Editing a Nanobody Against a GNAT Family Acetyltransferase

The surface this nanobody covers combines an acidic and aromatic stretch of helix with nearby strands and loops. It belongs to the target, a GNAT family acetyltransferase from Alphaproteobacteria. All structures and effects on binding described here are computed, not measured.

Target sequence: MRPGAPTTRPSNASSPPCNPIEVRIADQLAGGAPPTSSSPIVRPAGAEDIPALAAIIRGVGLFSAEEADDFVASLPAALAESQDGRQWLVTSDGSGAALFQPEPAPGVWNMLFLGVLPASRRRGVGRDLVIAVERRTIELGARMLLIDTSSLPAMAPARALYAFLGYEQVAEIPDYWAVGDSKWTFRRVLS

Starting nanobody: QVKLEESGGGSVQTGGSLRLTCAASGRTSGLLVMGWFRQAPGKEREFVSGINYYLGFSGYADSVKGRFTISRDNAKNTVDLQMNSLKPEDTAIYYCAATTSARLSSDSEEYDYWGQGTQVTVSS

Folding the sequences together gives this model.
């Protein structure tokens, strides 16, 4: 996941968020409560999910309007034919989605994008998506899942979610996303 | 220390096709976006097309949508621009550009590395 400029979507009642995806996930964990039994089902995305994926891409605040338009325009081809083994999961109510792909090393996968709509915060959607990606990649023979994220202070709660789910930070690339915004790679052994 | 080399330029009649290739060499591991700009004499450099390697999407200027297709070769760090249904107004020097930023942008100032350019000429 490449975080962009901080977004205006809050991570909690008193502070504006810097990166809405990872801040929203951390909000859900900071409350301490697991998702209720009414949580939406996570499943592979299909062409019928493009409107929901578009809303998520536009709503996460990571992309300029131009970038979001381009990303959305690419979805029909991406969902019709996998590029580099990439796969999308989406919640059944369209509130969140994740994009992941295999790495060149056998059995290693990487979650490249995780997005949750603001209206679905505090419902455990981000946690459920990470768990669903783990289960899906295990079915595909994965031994390890990587998650790339931002080093910005606003992303600390999201990094705490990954730690809570058993991920360990294993790498840092300085200034990867922008000057002062490094890529931190988290890793979890799955099998 | 990234070097970009364009190839495939040349002359073609209106309605014809050309395929440009941009090859990146050197320290390419951090490149996340590659694309094409063009510049006609007396005009500003303008965005043509680009590809975001990280999230896997492409963008196109309105003037080329439906006629041009950008693609990449994952193994070679190359990007191709297939240009079909060429028009005289497509005549320009075409430049490959690349950046380590994960932002696919139509703003040339967002790109860190540039090739030398290749001439495309479309005659009536």
């Amino acid at each position: 996941m490449r975080p962009g400029a901080p977004t205006t979507r809050p991570s909690n009642a008193s502070s504006p968020p810097c990166n809405p995806i990872e801040v929203r996930i951390a909000d859900q964990l900071a409350g301490g409560a697991p998702p209720t039994s009414s949580s939406p089902i996570v499943r592979p995305a299909g062409a019928e999910d493009i409107p929901a994926l578009a809303a998520i891409i536009r709503g996460v605040g990571l992309f300029s309007a131009e970038e979001a338009d381009d990303f959305v325009a690419s979805l029909p081809a991406a969902l019709a034919e996998s590029q580099d083994g990439r796969q999308w999961l989406v919640t059944s109510d369209g509130s969140g989605a994740a994009l992941f792909q295999p790495e060149p090393a056998p059995g290693v996968w990487n979650m490249l994008f995780l997005g949750v709509l603001p209206a679905s915060r505090r419902r455990g959607v981000g946690r459920d998506l990470v768990i669903a990606v783990e289960r899906r990649t295990i079915e595909l023979g994965a031994r390890m899942l990587l998650i790339d994220t931002s080093s910005l202070p606003a992303m600390a709660p999201a990094r705490a979610l990954y730690a809570f789910l058993g991920y360990e930070q294993v790498a840092e690339i300085p200034d990867y996303w922008a000057v002062g915004d490094s890529k931190w790679t988290f890793r979890r052994v799955l099998s | 220390q990234v070097k970009l080399e364009e190839s495939g330029g040349g002359s073609v009649q209106t309605g014809g096709s050309l395929r440009l290739t941009c090859a990146a060499s050197g320290r390419t591991s951090g490149l996340l976006v590659m694309g094409w700009f063009r510049q006609a004499p007396g005009k500003e450099r303008e965005f043509v097309s680009g590809i975001n390697y990280y999230l896997g999407f492409s963008g196109y200027a309105d003037s080329v949508k439906g006629r041009f297709t950008i693609s990449r070769d994952n193994a070679k760090n190359t990007v191709d621009l297939q240009m079909n249904s060429l028009k005289p107004e497509d005549t320009a020097i075409y430049y490959c550009a690349a950046t380590t930023s994960a932002r696919l942008s139509s703003d040339s100032e967002e790109y860190d590395y540039w090739g030398q350019g290749t001439q495309v000429t479309v005659s009536s």

Residues are numbered sequentially along each chain, not by an antibody scheme. Each trial edits the parent sequence, the best design so far, and is compared with it.

Trial 1. According to the prediction, L32Q, Y53W, G56S and L104P together make the binder far worse at holding the target. In the parent, Leu32 in CDR1 rests on target Tyr176. In CDR2, Tyr53 makes a backbone hydrogen bond to target Arg86, and Gly56 grazes Ser74 and Arg86. Leu104 in CDR3 makes a backbone hydrogen bond to target Glu67. The variant cannot be placed reliably. Proline may disturb CDR3, but no single edit can be blamed.

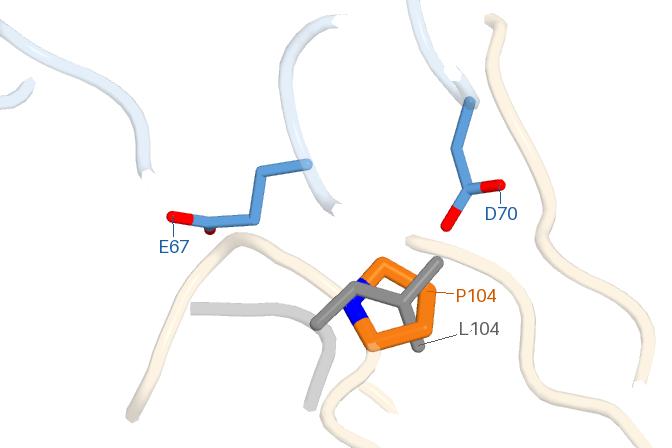
L104P near target Glu67 and Asp70, with the variant overlaid on the earlier pose, the old side chain gray, the new one orange and target residues blue. In every panel, a dashed line is a polar contact in that particular model; the text goes by what most predictions agree on, which may be fewer bonds.

Trial 2. Should A102F be made, recognition of the target is predicted to improve. Ala102 in CDR3 lies against target Trp177, and phenylalanine keeps that contact, plausibly offering the indole ring more nonpolar surface. The binder repositions, and its Ser58 gains a backbone hydrogen bond to target Ser74. A102F enters the parent sequence.

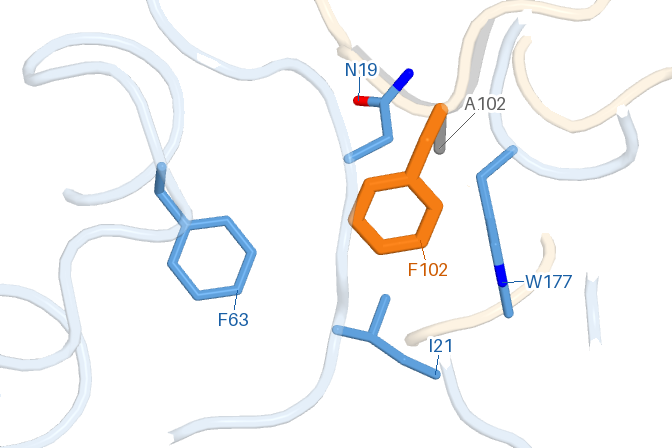
A102F with target Asn19, Ile21, Phe63 and Trp177, the old binder overlaid on the new pose.

Trial 3. If the binder is edited by L32K, it is expected to bind much less strongly. Leu32 gives target Tyr176 a compact hydrophobic partner, whereas lysine is flexible and charged. That may be a poorer match, though no dependable model of the complex emerges to show it.

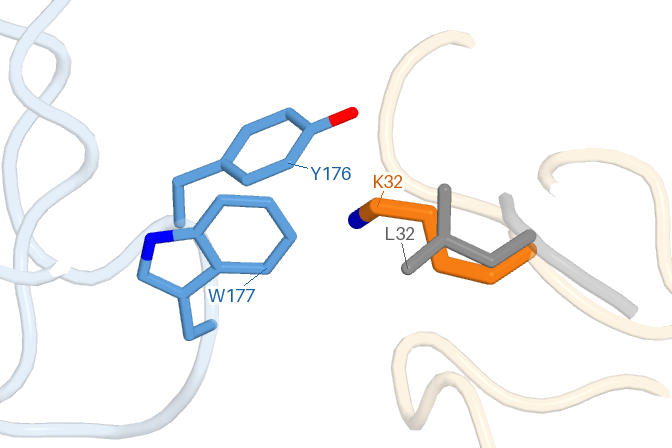
L32K beside target Tyr176 and Trp177.

Trial 4. The modeled result suggests that L104S greatly loosens binding. Leu104 bonds to target Glu67 through its backbone, which serine could also do, yet the variant finds no convincing placement. The contacts do not explain this; perhaps leucine helps shape CDR3.

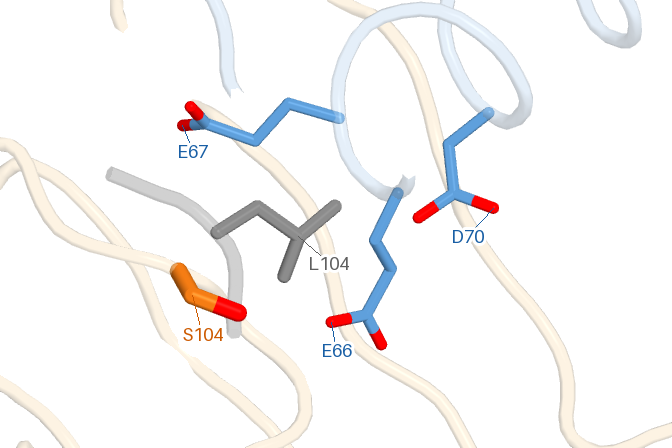
L104S near target Glu66, Glu67 and Asp70, overlaid on the earlier pose.

Trial 5. It seems from the prediction that the R103G variant binds far less strongly than the parent. Arg103 in CDR3 touches target Cys18 and forms a salt bridge with Glu67. Glycine removes the charge and makes the loop more flexible, either of which could explain why the binding geometry becomes uncertain.

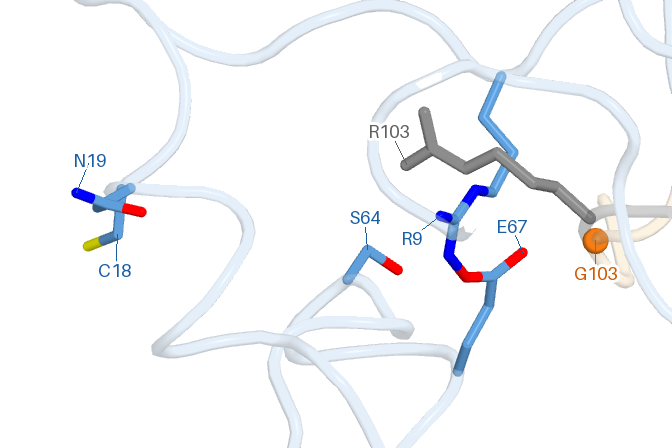
R103G with target Arg9, Cys18, Asn19, Ser64 and Glu67.

Trial 6. For the binder carrying F57W, the computed association is strongly disfavored relative to the parent. Phe57 in CDR2 sits against Asp70 and Phe71 on the target helix. Tryptophan is also aromatic, but may be too bulky here, and the variant has no trustworthy docked arrangement.

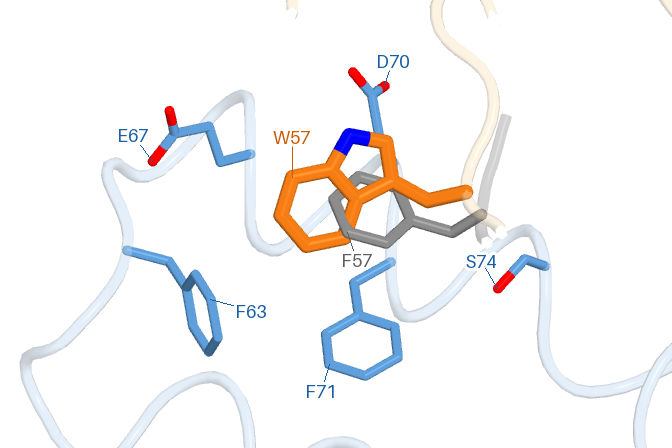
F57W with target Phe63, Glu67, Asp70, Phe71 and Ser74.

Trial 7. The prediction is that L32Y, L55E, S58I and S106D make the binder far worse at holding the target. In the parent, Leu32 meets target Tyr176, and Leu55 in CDR2 nestles among Phe63, Phe71 and Leu112 while its backbone bonds to Arg86. Ser58 and Ser106 hydrogen-bond to target Ser74 and Glu66, respectively. No reliable complex results. Burying Glu55 among hydrophobic residues and putting Asp106 beside an acid both look costly, but neither is tested alone.

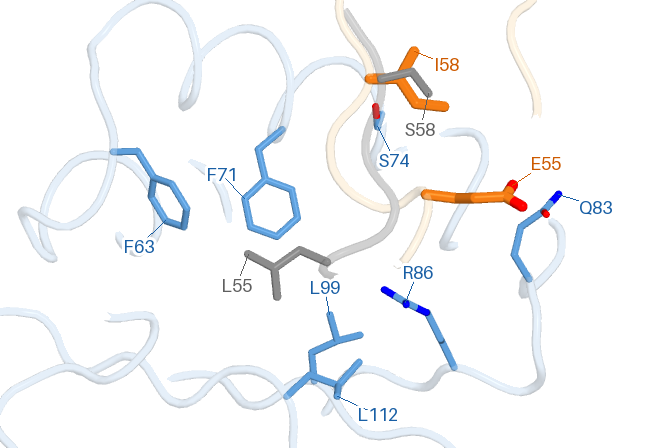
L55E and S58I near target Phe63, Phe71, Ser74, Arg86 and Leu112, overlaid on the earlier pose.

Trial 8. With L55F, predicted recognition of the target improves. Phe55 keeps the contacts with target Phe63 and Phe71 and the backbone bond to Arg86, but reaches Phe113 in place of Leu112. A ring probably fills this aromatic pocket better than leucine does. As the binder resettles, its Tyr54 presses against target Asp148, its Phe57 meets Glu67, and its Arg103 hydrogen-bonds to the backbone of Leu62. L55F is carried forward.

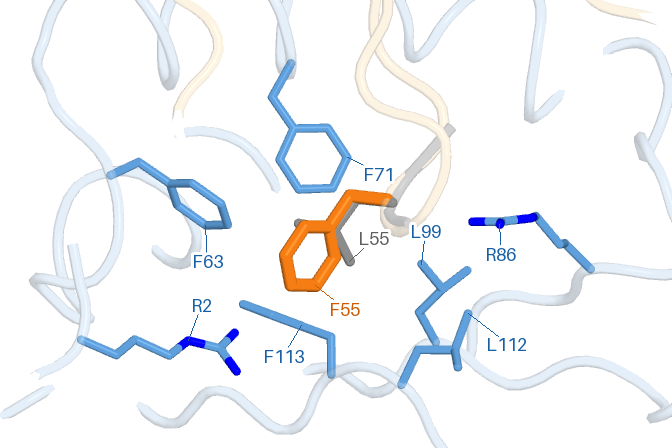
L55F with target Phe63, Phe71, Arg86, Leu112 and Phe113.

Trial 9. If this new parent is edited by L32K, it is expected to bind less strongly. Lys32 still lies against target Tyr176, presumably through its hydrocarbon stem, but binder Tyr54 loses its packing against target Asp148. The penalty is milder than in trial 3, suggesting that it depends on the rest of the interface.

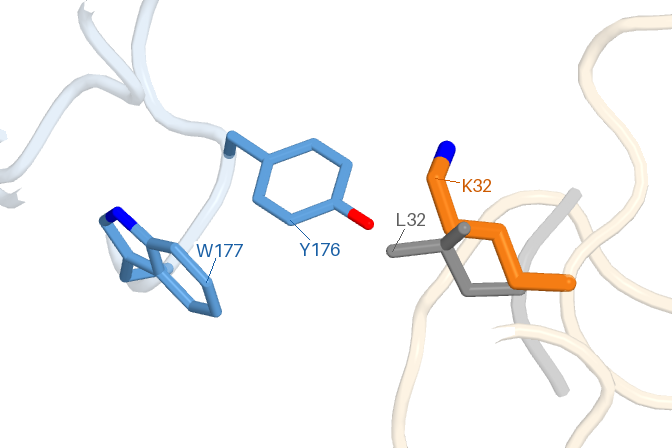
L32K next to target Tyr176 and Trp177.

Trial 10. The modeled complex suggests that G30S leaves binding essentially unchanged. Neither glycine nor serine at this CDR1 position touches the target consistently, so the added hydroxyl has no evident partner. The parent is retained.

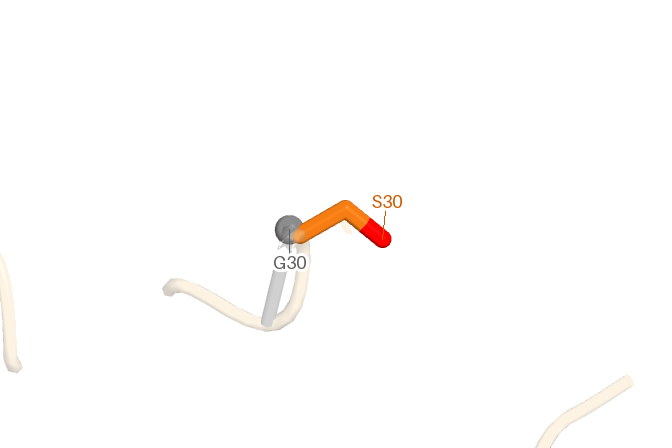
G30S, with the old binder overlaid on the new pose and no target residue close enough to draw.

Trial 11. The S106A variant seems, by prediction, to bind about as strongly as the parent. Ser106 in CDR3 now only brushes target Glu66, and alanine contacts Arg2 instead. The hydroxyl apparently contributes little, and the edit is not kept.

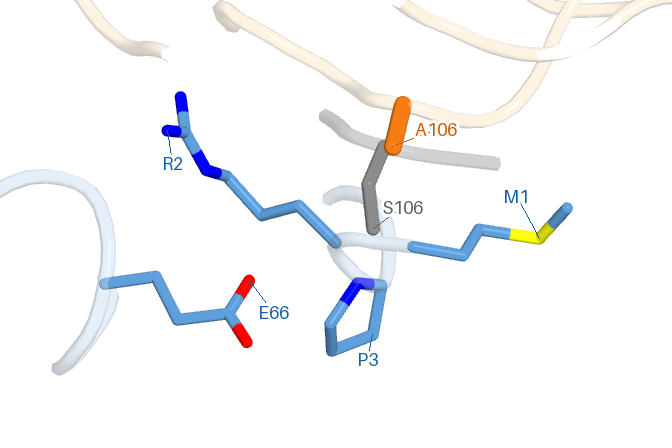
S106A with target Met1, Arg2, Pro3 and Glu66.

Trial 12. For the binder carrying F55T, G59R, R103H and L104I, predicted association is heavily disfavored. Thr55 withdraws the ring from the aromatic pocket, and His103 is a poor substitute for arginine's salt bridge to target Glu67. Arg59 adds bulk where glycine skims target Asp70, and Ile104 branches beside the backbone that bonds to Glu67. The variant cannot be positioned with confidence, and any of these edits could contribute.

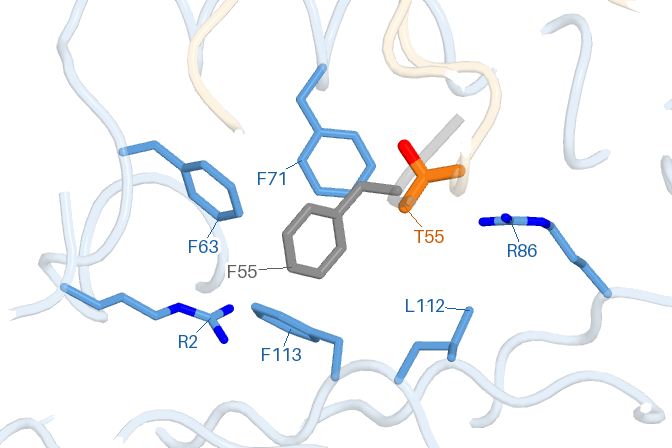
F55T near target Phe63, Phe71, Arg86, Leu112 and Phe113, overlaid on the earlier pose.

Trial 13. According to the prediction, L32G, Y54W, F55L and G56D make the binder worse at holding the target. Gly32 gives up target Tyr176, and Leu55 returns from Phe113 to Leu112. Trp54 keeps tyrosine's packing, adds target Met1 and Arg2, and trades the hydrogen bond to Asp148 for one to the Leu112 backbone. Asp56 leans on target Arg86, while binder Tyr53 loses its backbone bond to that residue. The new contacts apparently do not repay the losses.

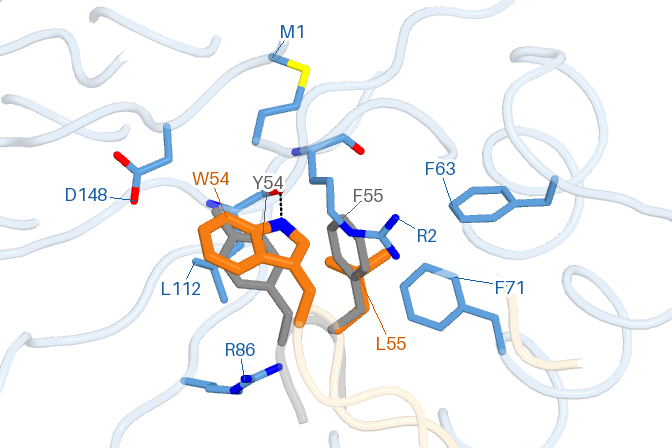
F55L and Y54W with target Met1, Arg2, Phe63, Phe71, Arg86, Leu112 and Asp148.

Trial 14. Should F57W be made in the present parent, modeled recognition deteriorates sharply. Trp57 touches the same target residues as phenylalanine: Phe63, Glu67, Asp70 and Phe71. However, binder Phe55 slips from Phe113 to Leu112, and the backbone bonds from Ser58 to target Ser74 and from Leu104 to target Glu67 disappear. The larger ring seems to push other binder residues out of place, consistent with trial 6.

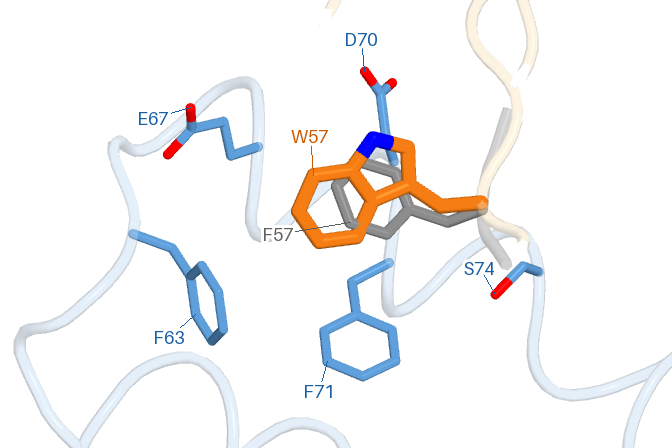
F57W against target Phe63, Glu67, Asp70, Phe71 and Ser74.

Trial 15. If the binder is edited by G30S, L32K, Y53L and S106R, it is expected to bind more strongly. The binder shifts, with Ser30 still free of lasting contacts and Lys32 against target Tyr176. Leu53 only grazes target Arg86, losing tyrosine's backbone bond. Arg106 forms salt bridges with target Glu66 and Asp70, where serine made only glancing contact. This charge pairing is a plausible source of the gain, since G30S alone is neutral and L32K alone unfavorable, but neither S106R nor Y53L is isolated. All four edits pass into the parent sequence.

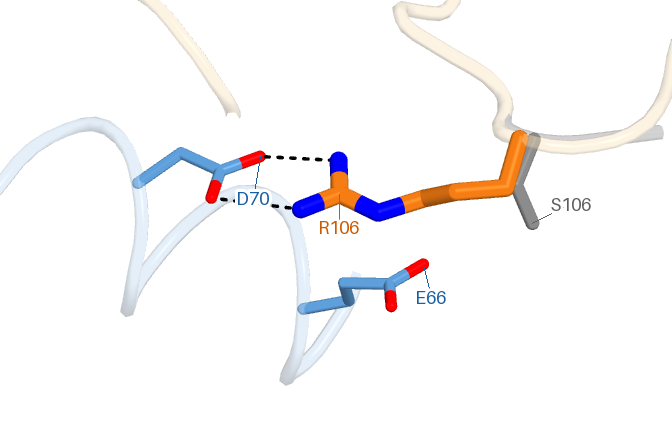
S106R with target Glu66 and Asp70.

Trial 16. The model suggests that S58T, R106K, D107S and E110D greatly loosen binding. The binder moves, and Lys106, although still positive, loses the salt bridges and only skims target Asp70. Thr58 keeps its backbone bond to target Ser74 and adds further hydrogen bonding there. Binder positions 107 and 110 remain without stable contacts. Arginine's longer reach and broad guanidinium group may matter, though the other edits could share the blame.

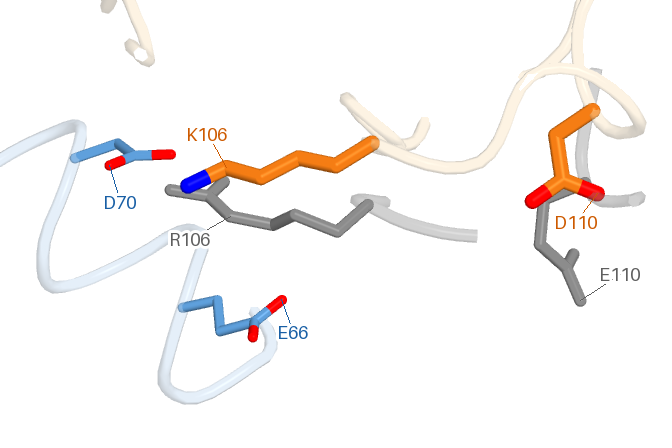
R106K and E110D with target Glu66 and Asp70.

Trial 17. The D107S variant appears in the model to bind about as strongly as the parent. Neither residue at this CDR3 position engages the target persistently, so D107S alone is unlikely to explain trial 16. The parent stays the same.

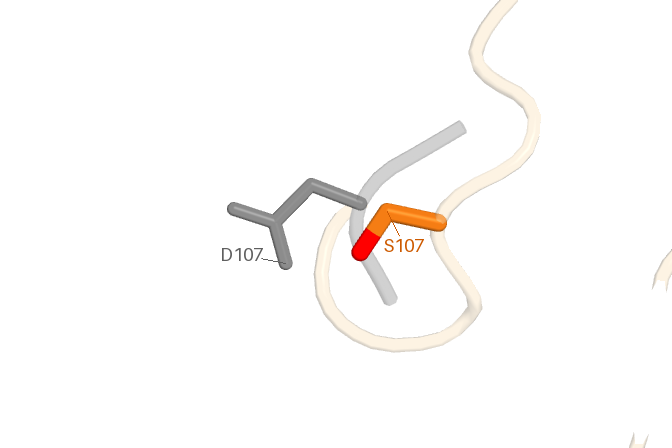
D107S, with no target residue near enough to draw.

Trial 18. For the binder carrying S29D, computed association is on par with the parent. The binder's placement changes, but neither serine nor aspartate at this CDR1 position finds a regular partner on the target. The edit is not adopted.

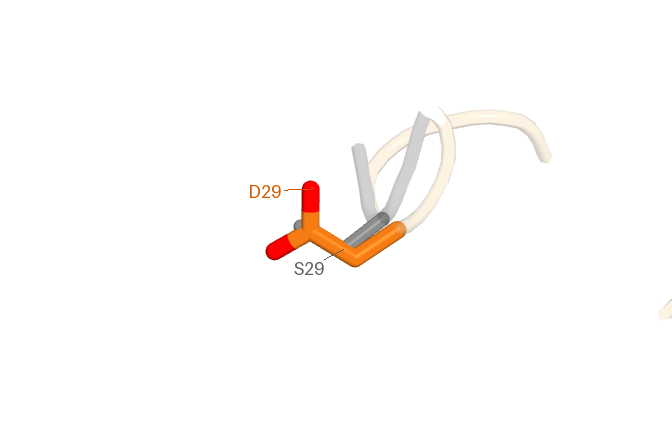
S29D, with no target residue within drawing range.

The best design is that of trial 15, carrying G30S, L32K, Y53L, L55F, A102F and S106R. It is predicted to bind far better than the starting nanobody, with a confidently modeled interface.

Final sequence: QVKLEESGGGSVQTGGSLRLTCAASGRTSSLKVMGWFRQAPGKEREFVSGINLYFGFSGYADSVKGRFTISRDNAKNTVDLQMNSLKPEDTAIYYCAATTSFRLSRDSEEYDYWGQGTQVTVSS

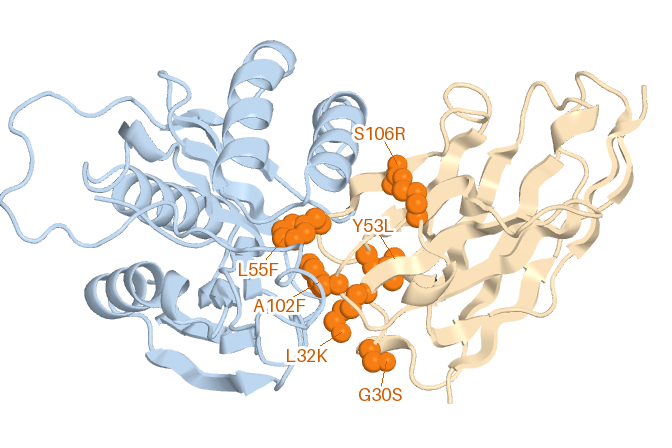
The final complex, with the target pale blue, the binder pale orange and side chains that differ from the start as orange spheres.

The predictions favor an aromatic core on the binder. Phe55 sits among target Leu62, Phe63, Phe71 and Phe113, Phe57 lies along the helix, and Phe102 covers Tyr176 and Trp177. Binder Tyr54 contacts target Leu112 and Trp177 and hydrogen-bonds to Asp148. Backbone bonds from binder positions 54 and 55 to Arg86, 58 to Ser74 and 104 to Glu67 surround this core, and framework Arg72 pairs with target Asp84.

Facing the acidic helix, the predictions favor keeping Arg103 and, less certainly, placing arginine at 106. They disfavor tryptophan at 57, glycine at 103 and serine at 104, while polar residues at 55 appear only in unfavorable combinations. At 32, leucine is favored over lysine in single edits, even though the best design carries lysine. Binder positions 29, 30 and 107 tolerate the edits tried but offer no predicted gain on their own.